# Mutating a minibinder against an RHS repeat protein

The target was an RHS repeat domain-containing protein from an unclassified Exiguobacterium, possibly just one domain of it: YTWDALGNLTAIQETGGTKAWQFTYDEQGRRIEKRGPNGTIRFHYDGDSNRLLAETDAQGNYIREYVYGANHLLVGLKVDGSWYNYHRNYRGDIVAITDETGTLAAEYTYDSWGKPVTKNVNDEKINDQPIRYASYYYDEDLKLYYLMARYYHPEHAV

The starting binder was a helical miniprotein of 92 residues: SEFERVREELREAIEEVQDIFFNFFPEQKEVYERRFDRVMNNATDLDFVRDFRDAMREMKRDLREAAKEGDAHEILQLMMSPRLMDYLMAYQ

The predicted pose of the binder on its target:
């Protein structure tokens, strides 16, 4: 693990393997790029806010687009022209995703610290979608949360 | 007072958690000490301090188990857990 002076994780190298990850941050401390064995993800925010709008590859092709409702609440996800709805429990954890017809596309459970316990995905388009416990971004390949840019913020729940 | 007693219990639990964190990730010591100190210096709600103390005692048990197995990644998962971060940022 490698860290910058602000405590941001900048690199991970697999011990005894070849897998490596690198992360780039903007001057606000927001993560703007993740490079890893499965390719590059670039993160696009709404102005100077921590609200994630889209994830693209290195060429600018959309991977995931995030849909916000009133009060900037994250309500949905768009992948390859298909639309999905997030469902939350009282804490704001993502517990289920449904497609446009209301059919269950994914469901999740967590332990008391937010570590994913179960993941059941019925629609492969969203298998890799990252929004999980308390609507924080979960890097599945790393099994770590990215916490410094909160994509669903409890501030609206005050 | 009840508040000061519970706050002392929280400080003790934090120190035990920090000992494990910094044994595995010494480069994070300054950042996390500052985060814990900020919330400890600013917290005023007894129910918050009780809840935080109980959470740190729970985390200590999980950290001890991970440390026994030498599982540095599990230690990091707990250090970067959303639940811990919510406590640390409560009095920002």
């Amino acid at each position: 693990y490698t860290w910058d002076a602000l405590g941001n994780l900048t690199a991970i190298q697999e011990t005894g393997g070849t897998k490596a990850w690198q992360f780039t941050y903007d001057e606000q401390g927001r993560r703007i790029e993740k490079r890893g064995p499965n390719g590059t993800i670039r993160f696009h925010y709404d102005g100077d806010s921590n609200r994630l709008l889209a994830e693209t590859d290195a060429q600018g092709n959309y991977i995931r687009e995030y849909v916000y409702g009133a009060n900037h609440l994250l309500v949905g996800l768009k992948v390859d022209g298909s639309w999905y709805n997030y469902h939350r429990n009282y804490r704001g954890d993502i517990v289920a995703i449904t497609d446009e017809t209301g059919t269950l596309a994914a469901e999740y459970t967590y332990d008391s610290w937010g570590k994913p316990v179960t993941k059941n995905v019925n629609d492969e388009k969203i298998n890799d979608q990252p929004i999980r416990y308390a609507s924080y971004y979960y890097d599945e390949d790393l099994k770590l949360y990215y916490l410094m840019a909160r994509y669903y913020h409890p501030e609206h729940a005050v | 007072s009840e508040f000061e007693r519970v706050r002392e219990e929280l400080r003790e639990a934090i120190e035990e958690v920090q000992d494990i964190f910094f044994n595995f990730f010494p480069e994070q010591k300054e950042v996390y000490e500052r985060r814990f100190d900020r919330v400890m210096n600013n917290a005023t709600d007894l129910d918050f301090v009780r809840d935080f103390r109980d959470a740190m005692r729970e985390m200590k048990r999980d950290l001890r188990e991970a440390a026994k197995e030498g599982d540095a990644h599990e230690i990091l998962q707990l250090m970067m857990s959303p639940r811990l971060m919510d406590y640390l940022m409560a009095y920002q």

The site was rich in aromatic side chains. The target's W113 lay in a loop, contacted by the binder's third, fourth and fifth helices. Target Y1, W3 and L144 formed a patch against helix 4, while Y133, Y136, Y145 and L147 met helix 5.

All the structures and outcomes here came from computer prediction, not from an assay. In each round, a script mutated the working design, meaning the best one so far.

## R83Y

Binder R83, in helix 5, hydrogen-bonded to the backbone of target S112 and lay against W113. The R83Y variant looked like a worse binder than the starting design in the prediction, and was dropped. Its placement on the target was uncertain. Arginine can reach a backbone carbonyl with a flexible chain, which a rigid tyrosine probably could not imitate.

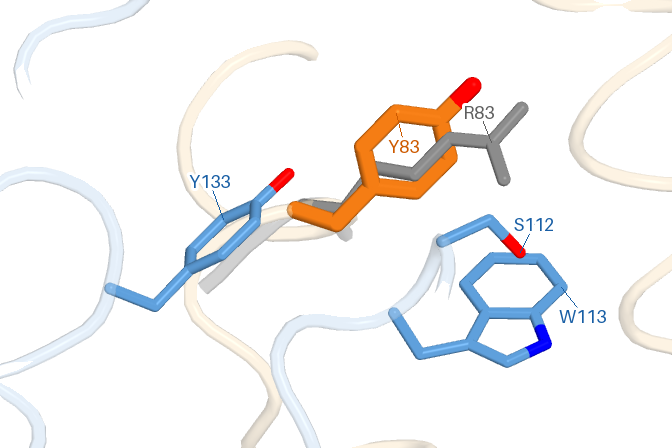
R83Y near target S112, W113 and Y133, with the old side chain gray, the new one orange and target residues blue, as in every close-up. Here and below, any dashes link polar atoms that lie close in one sampled model; the text follows the consensus of the predictions, so the two can differ.

## Q77Y

Binder Q77, in helix 4, hydrogen-bonded to the backbone of target K143 and touched L144. For Q77Y, predicted binding was higher, and it became the working design.

The tyrosine hydrogen-bonded to the target backbone at W113, G114 and K115, and nestled against W113, K115, L144 and Y145. Binder H73 meanwhile lost its bond to target Y1 and gained contact with K143. Tyrosine probably suited this spot because its ring could fill the space between two stretches of the target while its hydroxyl reached exposed backbone.

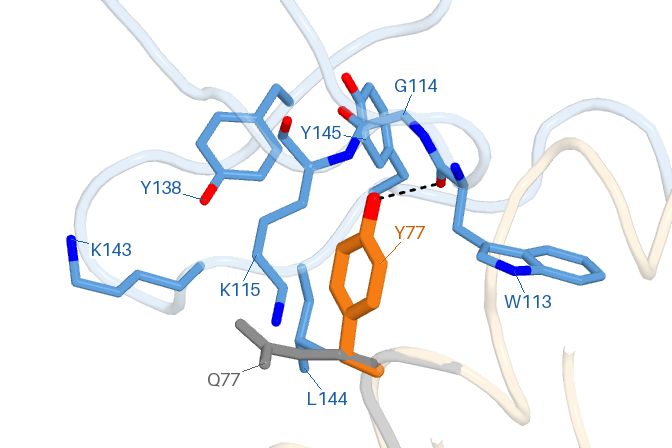
Q77Y among target W113, G114, K115, K143, L144 and Y145.

## S81K

Binder S81, in the loop before helix 5, only grazed target W113 and L147. The forecast for S81K was a probable large impairment, so serine stayed. No reliable arrangement of the complex emerged. A long, charged lysine may not have fitted so near these hydrophobic side chains.

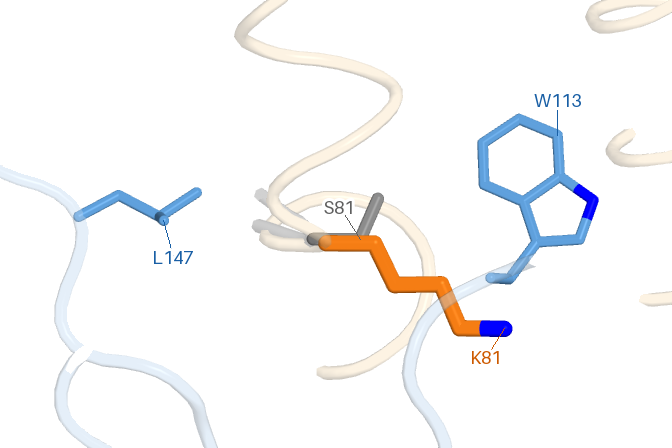
S81K beside target W113 and L147.

## L84V

Binder L84, in helix 5, made only glancing contact with target W113. My guess from the prediction was that L84V weakened binding, and it was set aside. Valine brushed W113 just as lightly, so the contacts did not explain the loss. Its lower helix propensity may have mattered.

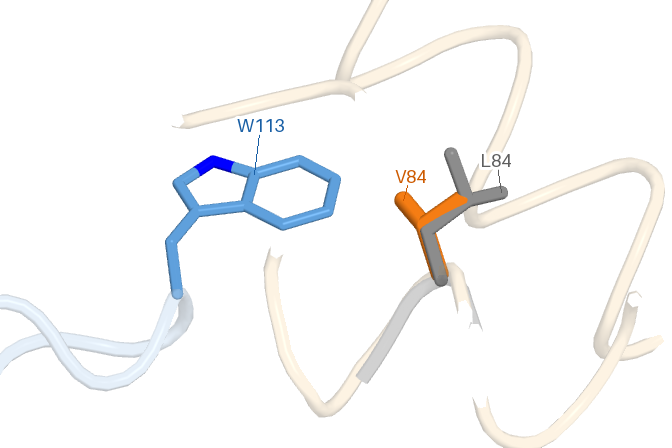
L84V beside target W113.

## L76F/R83F

Binder L76, in helix 4, rested on target Y1 and L144, while R83 engaged S112 and W113. L76F/R83F was expected to weaken binding greatly, and was discarded. The variant could not be placed with confidence. Phenylalanine cannot supply arginine's hydrogen bond, and may also have crowded position 76, but the two effects could not be separated.

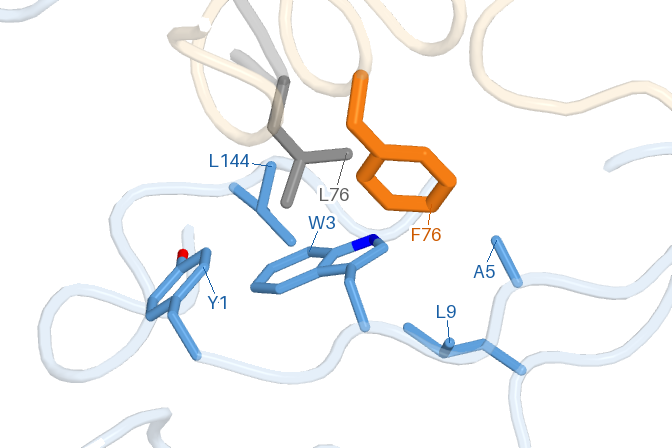
L76F near target Y1, W3 and L144.

## A72L/D86F

Binder A72, in helix 4, had no persistent target contact, whereas D86, in helix 5, hydrogen-bonded to target Y136. Introducing A72L/D86F lowered the predicted affinity, and neither mutation was kept.

Neither new side chain settled against the target. The bond to Y136 disappeared, as did backbone bonds from binder Y77 to target G114 and from binder R83 to target S112. Removing the aspartate was a plausible cause, though it was not tested alone.

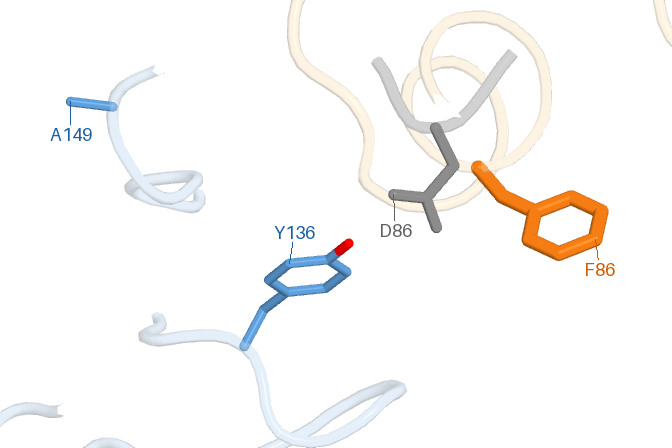
D86F near target Y136 and A149.

## M85F

Binder M85, in helix 5, leaned on target L147. The M85F variant looked like a better binder than the working design in the prediction, and replaced it. Phenylalanine kept L147 and also reached target Y136, M148, A149 and Y152. Its broad ring apparently covered a hydrophobic surface that slender methionine had left largely unused.

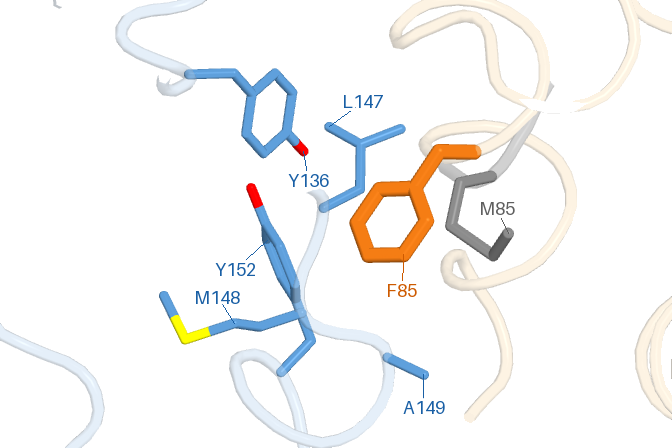
M85F among target Y136, L147, M148, A149 and Y152.

## F25M/F85L

Binder F25, in a loop, lay against target Y1 and W3, and F85 covered the patch around L147. For F25M/F85L, computed binding was far lower, so both phenylalanines stayed. M25 only skimmed Y1, and L85 retained just L147. Both replacements were hydrophobic, suggesting that ring size and shape mattered at one or both positions.

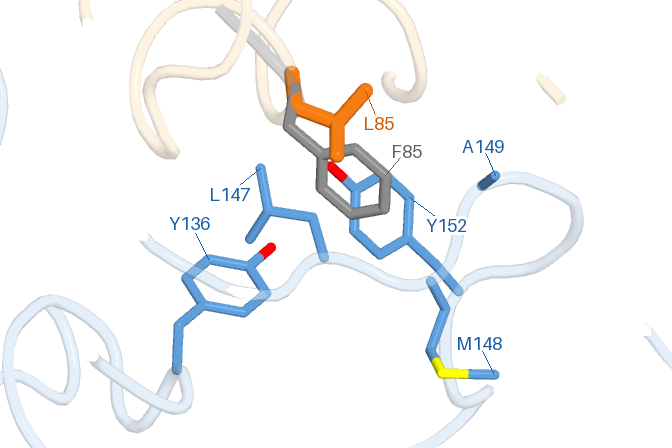
F85L among target Y136, L147, M148, A149 and Y152.

## P82R

Binder P82, at the start of helix 5, sat among target Y133, Y136 and Y145. P82R came out as a probable severe impairment and was rejected. The complex had no dependable geometry. Proline stacks well on aromatic faces and suits the start of a helix, and a long arginine probably sacrificed that compact fit.

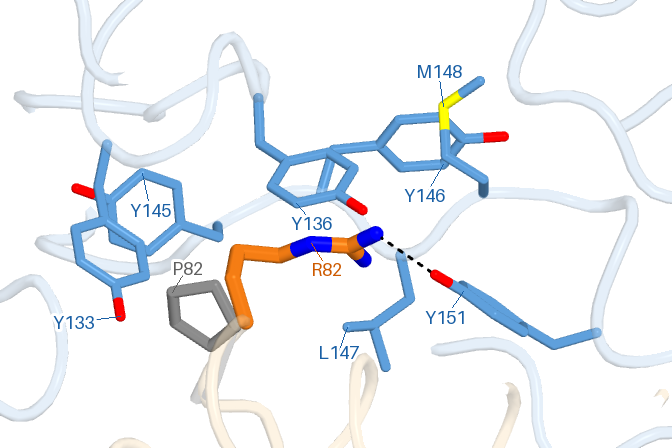
P82R near target Y133, Y136, Y145 and L147.

## L76M

Binder L76 touched target Y1 and L144. My reading of the prediction was that L76M left binding essentially unchanged, so leucine remained. Methionine kept those partners and added target W3, while binder F85 lost contact with target M148. A flexible hydrophobic chain of similar size seemed to serve about equally well.

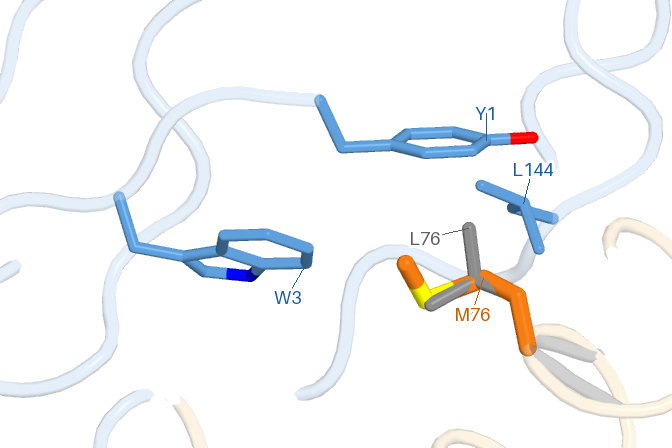
L76M beside target Y1, W3 and L144.

## P82I/R83M

Binder P82 occupied the target's tyrosine cluster, and R83 held S112 and W113. P82I/R83M was expected to weaken binding sharply, and was not retained. Its position on the target was unresolved. Hydrophobic chains presumably could not replace the proline's shape, the arginine's hydrogen bond, or both, consistent with the earlier single mutations.

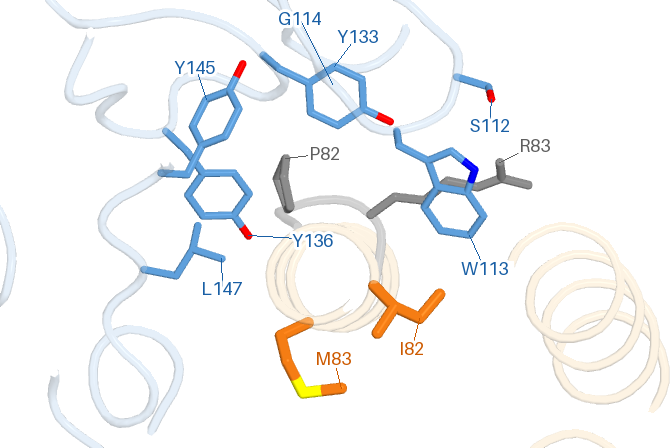
P82I/R83M laid onto the earlier design's pose, near target S112, W113, Y133, Y136 and Y145.

## V31H

Binder V31, in helix 2, lightly brushed target G7. Introducing V31H kept the predicted affinity about level, and valine stayed. Histidine grazed target L6 instead, and binder F85 lost contact with target M148. This peripheral position probably buried too little surface for the swap to matter.

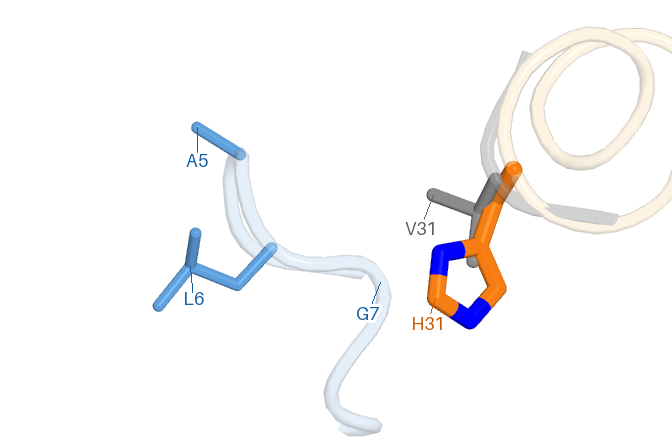
V31H near target A5, L6 and G7.

## R34S

Binder R34, also in helix 2, made no lasting contact with the target. As modelled, R34S looked like neither a better nor a worse binder than the working design, which stood. Serine made no lasting contact either, suggesting that the interface did not depend on this side chain's length or charge.

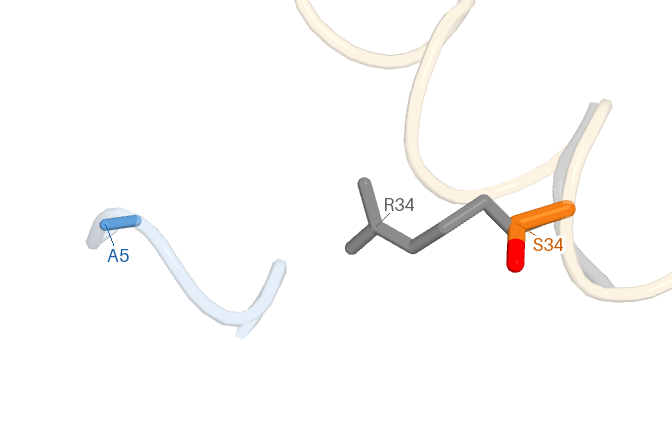
R34S near target A5.

## D62K/M89V

Binder D62, in helix 3, hydrogen-bonded to target W113, and M89, in helix 5, skimmed A149 and Y152. For D62K/M89V, predicted binding was higher, and both mutations entered the working design.

K62 lay against target W113, and V89 met Y151. Elsewhere, binder A55 reached W113, F85 reached Y151, and R83 added a hydrogen bond to S112. Lysine's long chain can suit a tryptophan face, and compact valine may have let helix 5 settle closer. Neither mutation was isolated, so the credit belonged to the pair.

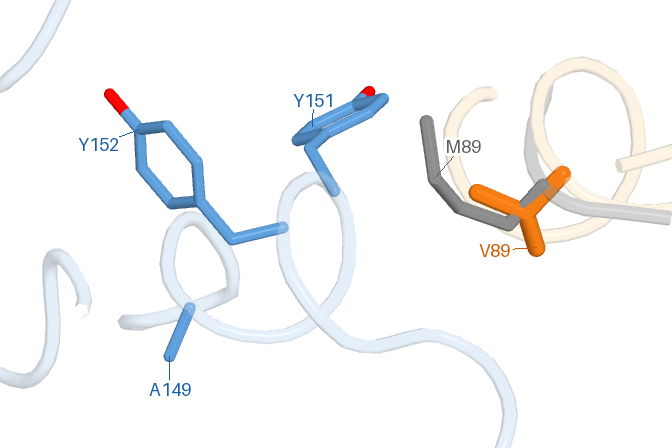
M89V near target A149, Y151 and Y152.

## Y77Q/F85M

Binder Y77 bridged the target's W113 loop and L144 strand, while F85 now touched Y136, L147 and Y151. The forecast for Y77Q/F85M, which restored both starting residues, was a probable large impairment, and the rings stayed.

Q77 fell back to the target's K143 backbone and L144, and M85 lacked the Y136 contact. Binder H73 regained its bond to Y1 but left K143, binder E74 lost a salt bridge to K115, and binder L78 left W113. This supported the inference from the single mutations that both rings helped.

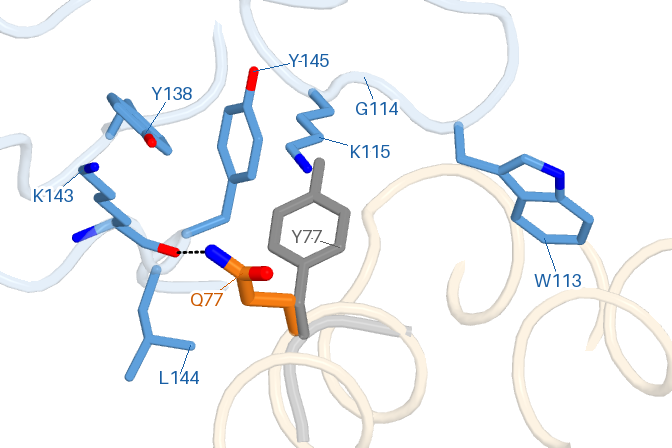
Y77Q among target W113, G114, K115, K143, L144 and Y145.

## E58F/M59Y

In helix 3, binder E58 hydrogen-bonded to target S112 and W113, and both E58 and M59 pressed against W113. My guess from the prediction was that E58F/M59Y weakened binding considerably, and it was dropped.

Both new rings touched the tryptophan, but the glutamate's hydrogen bonds vanished, and binder K62 and Y77 lost their hold on W113. The added bulk may have displaced better partners, although neither mutation could be blamed alone.

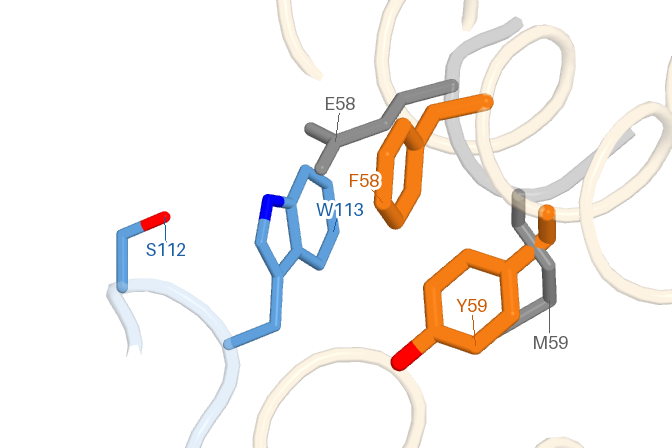
E58F/M59Y beside target S112 and W113.

## The design with D62K/Q77Y/M85F/M89V

The best design carried these four mutations and was predicted to bind far better than the start, with a confidently modelled interface.

Its sequence was: SEFERVREELREAIEEVQDIFFNFFPEQKEVYERRFDRVMNNATDLDFVRDFRDAMREMKRKLREAAKEGDAHEILYLMMSPRLFDYLVAYQ

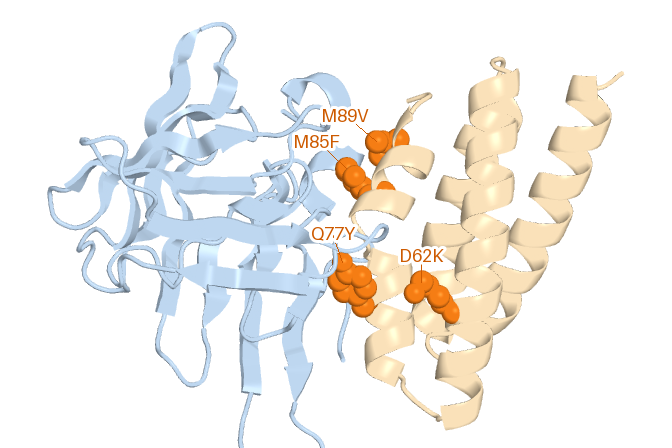
The whole final complex, with the target pale blue, the binder pale orange and side chains that differ from the start as orange spheres.

## What this target wanted

The predictions favored surrounding target W113 while satisfying the polar groups of its loop. Binder Y77 did both, alongside hydrogen bonds from E58 and R83 and nonpolar contact from A55, M59, K62 and L78.

Against the target's tyrosines and L147, they favored a compact proline at binder position 82 and a phenylalanine at 85. The evidence for K62, V89, F25, E58 and the hydrogen-bonding D86 came only from paired mutations. Position 76 accepted leucine or methionine, and peripheral positions 31 and 34 tolerated the swaps tried.

The predictions argued against long, charged side chains at binder positions 81 and 82, valine at 84, and trading hydrogen-bonding residues for hydrophobic bulk. Aromatic rings appeared to help where they reached unused target surface, but not where they replaced the polar anchors at 58, 83 or 86.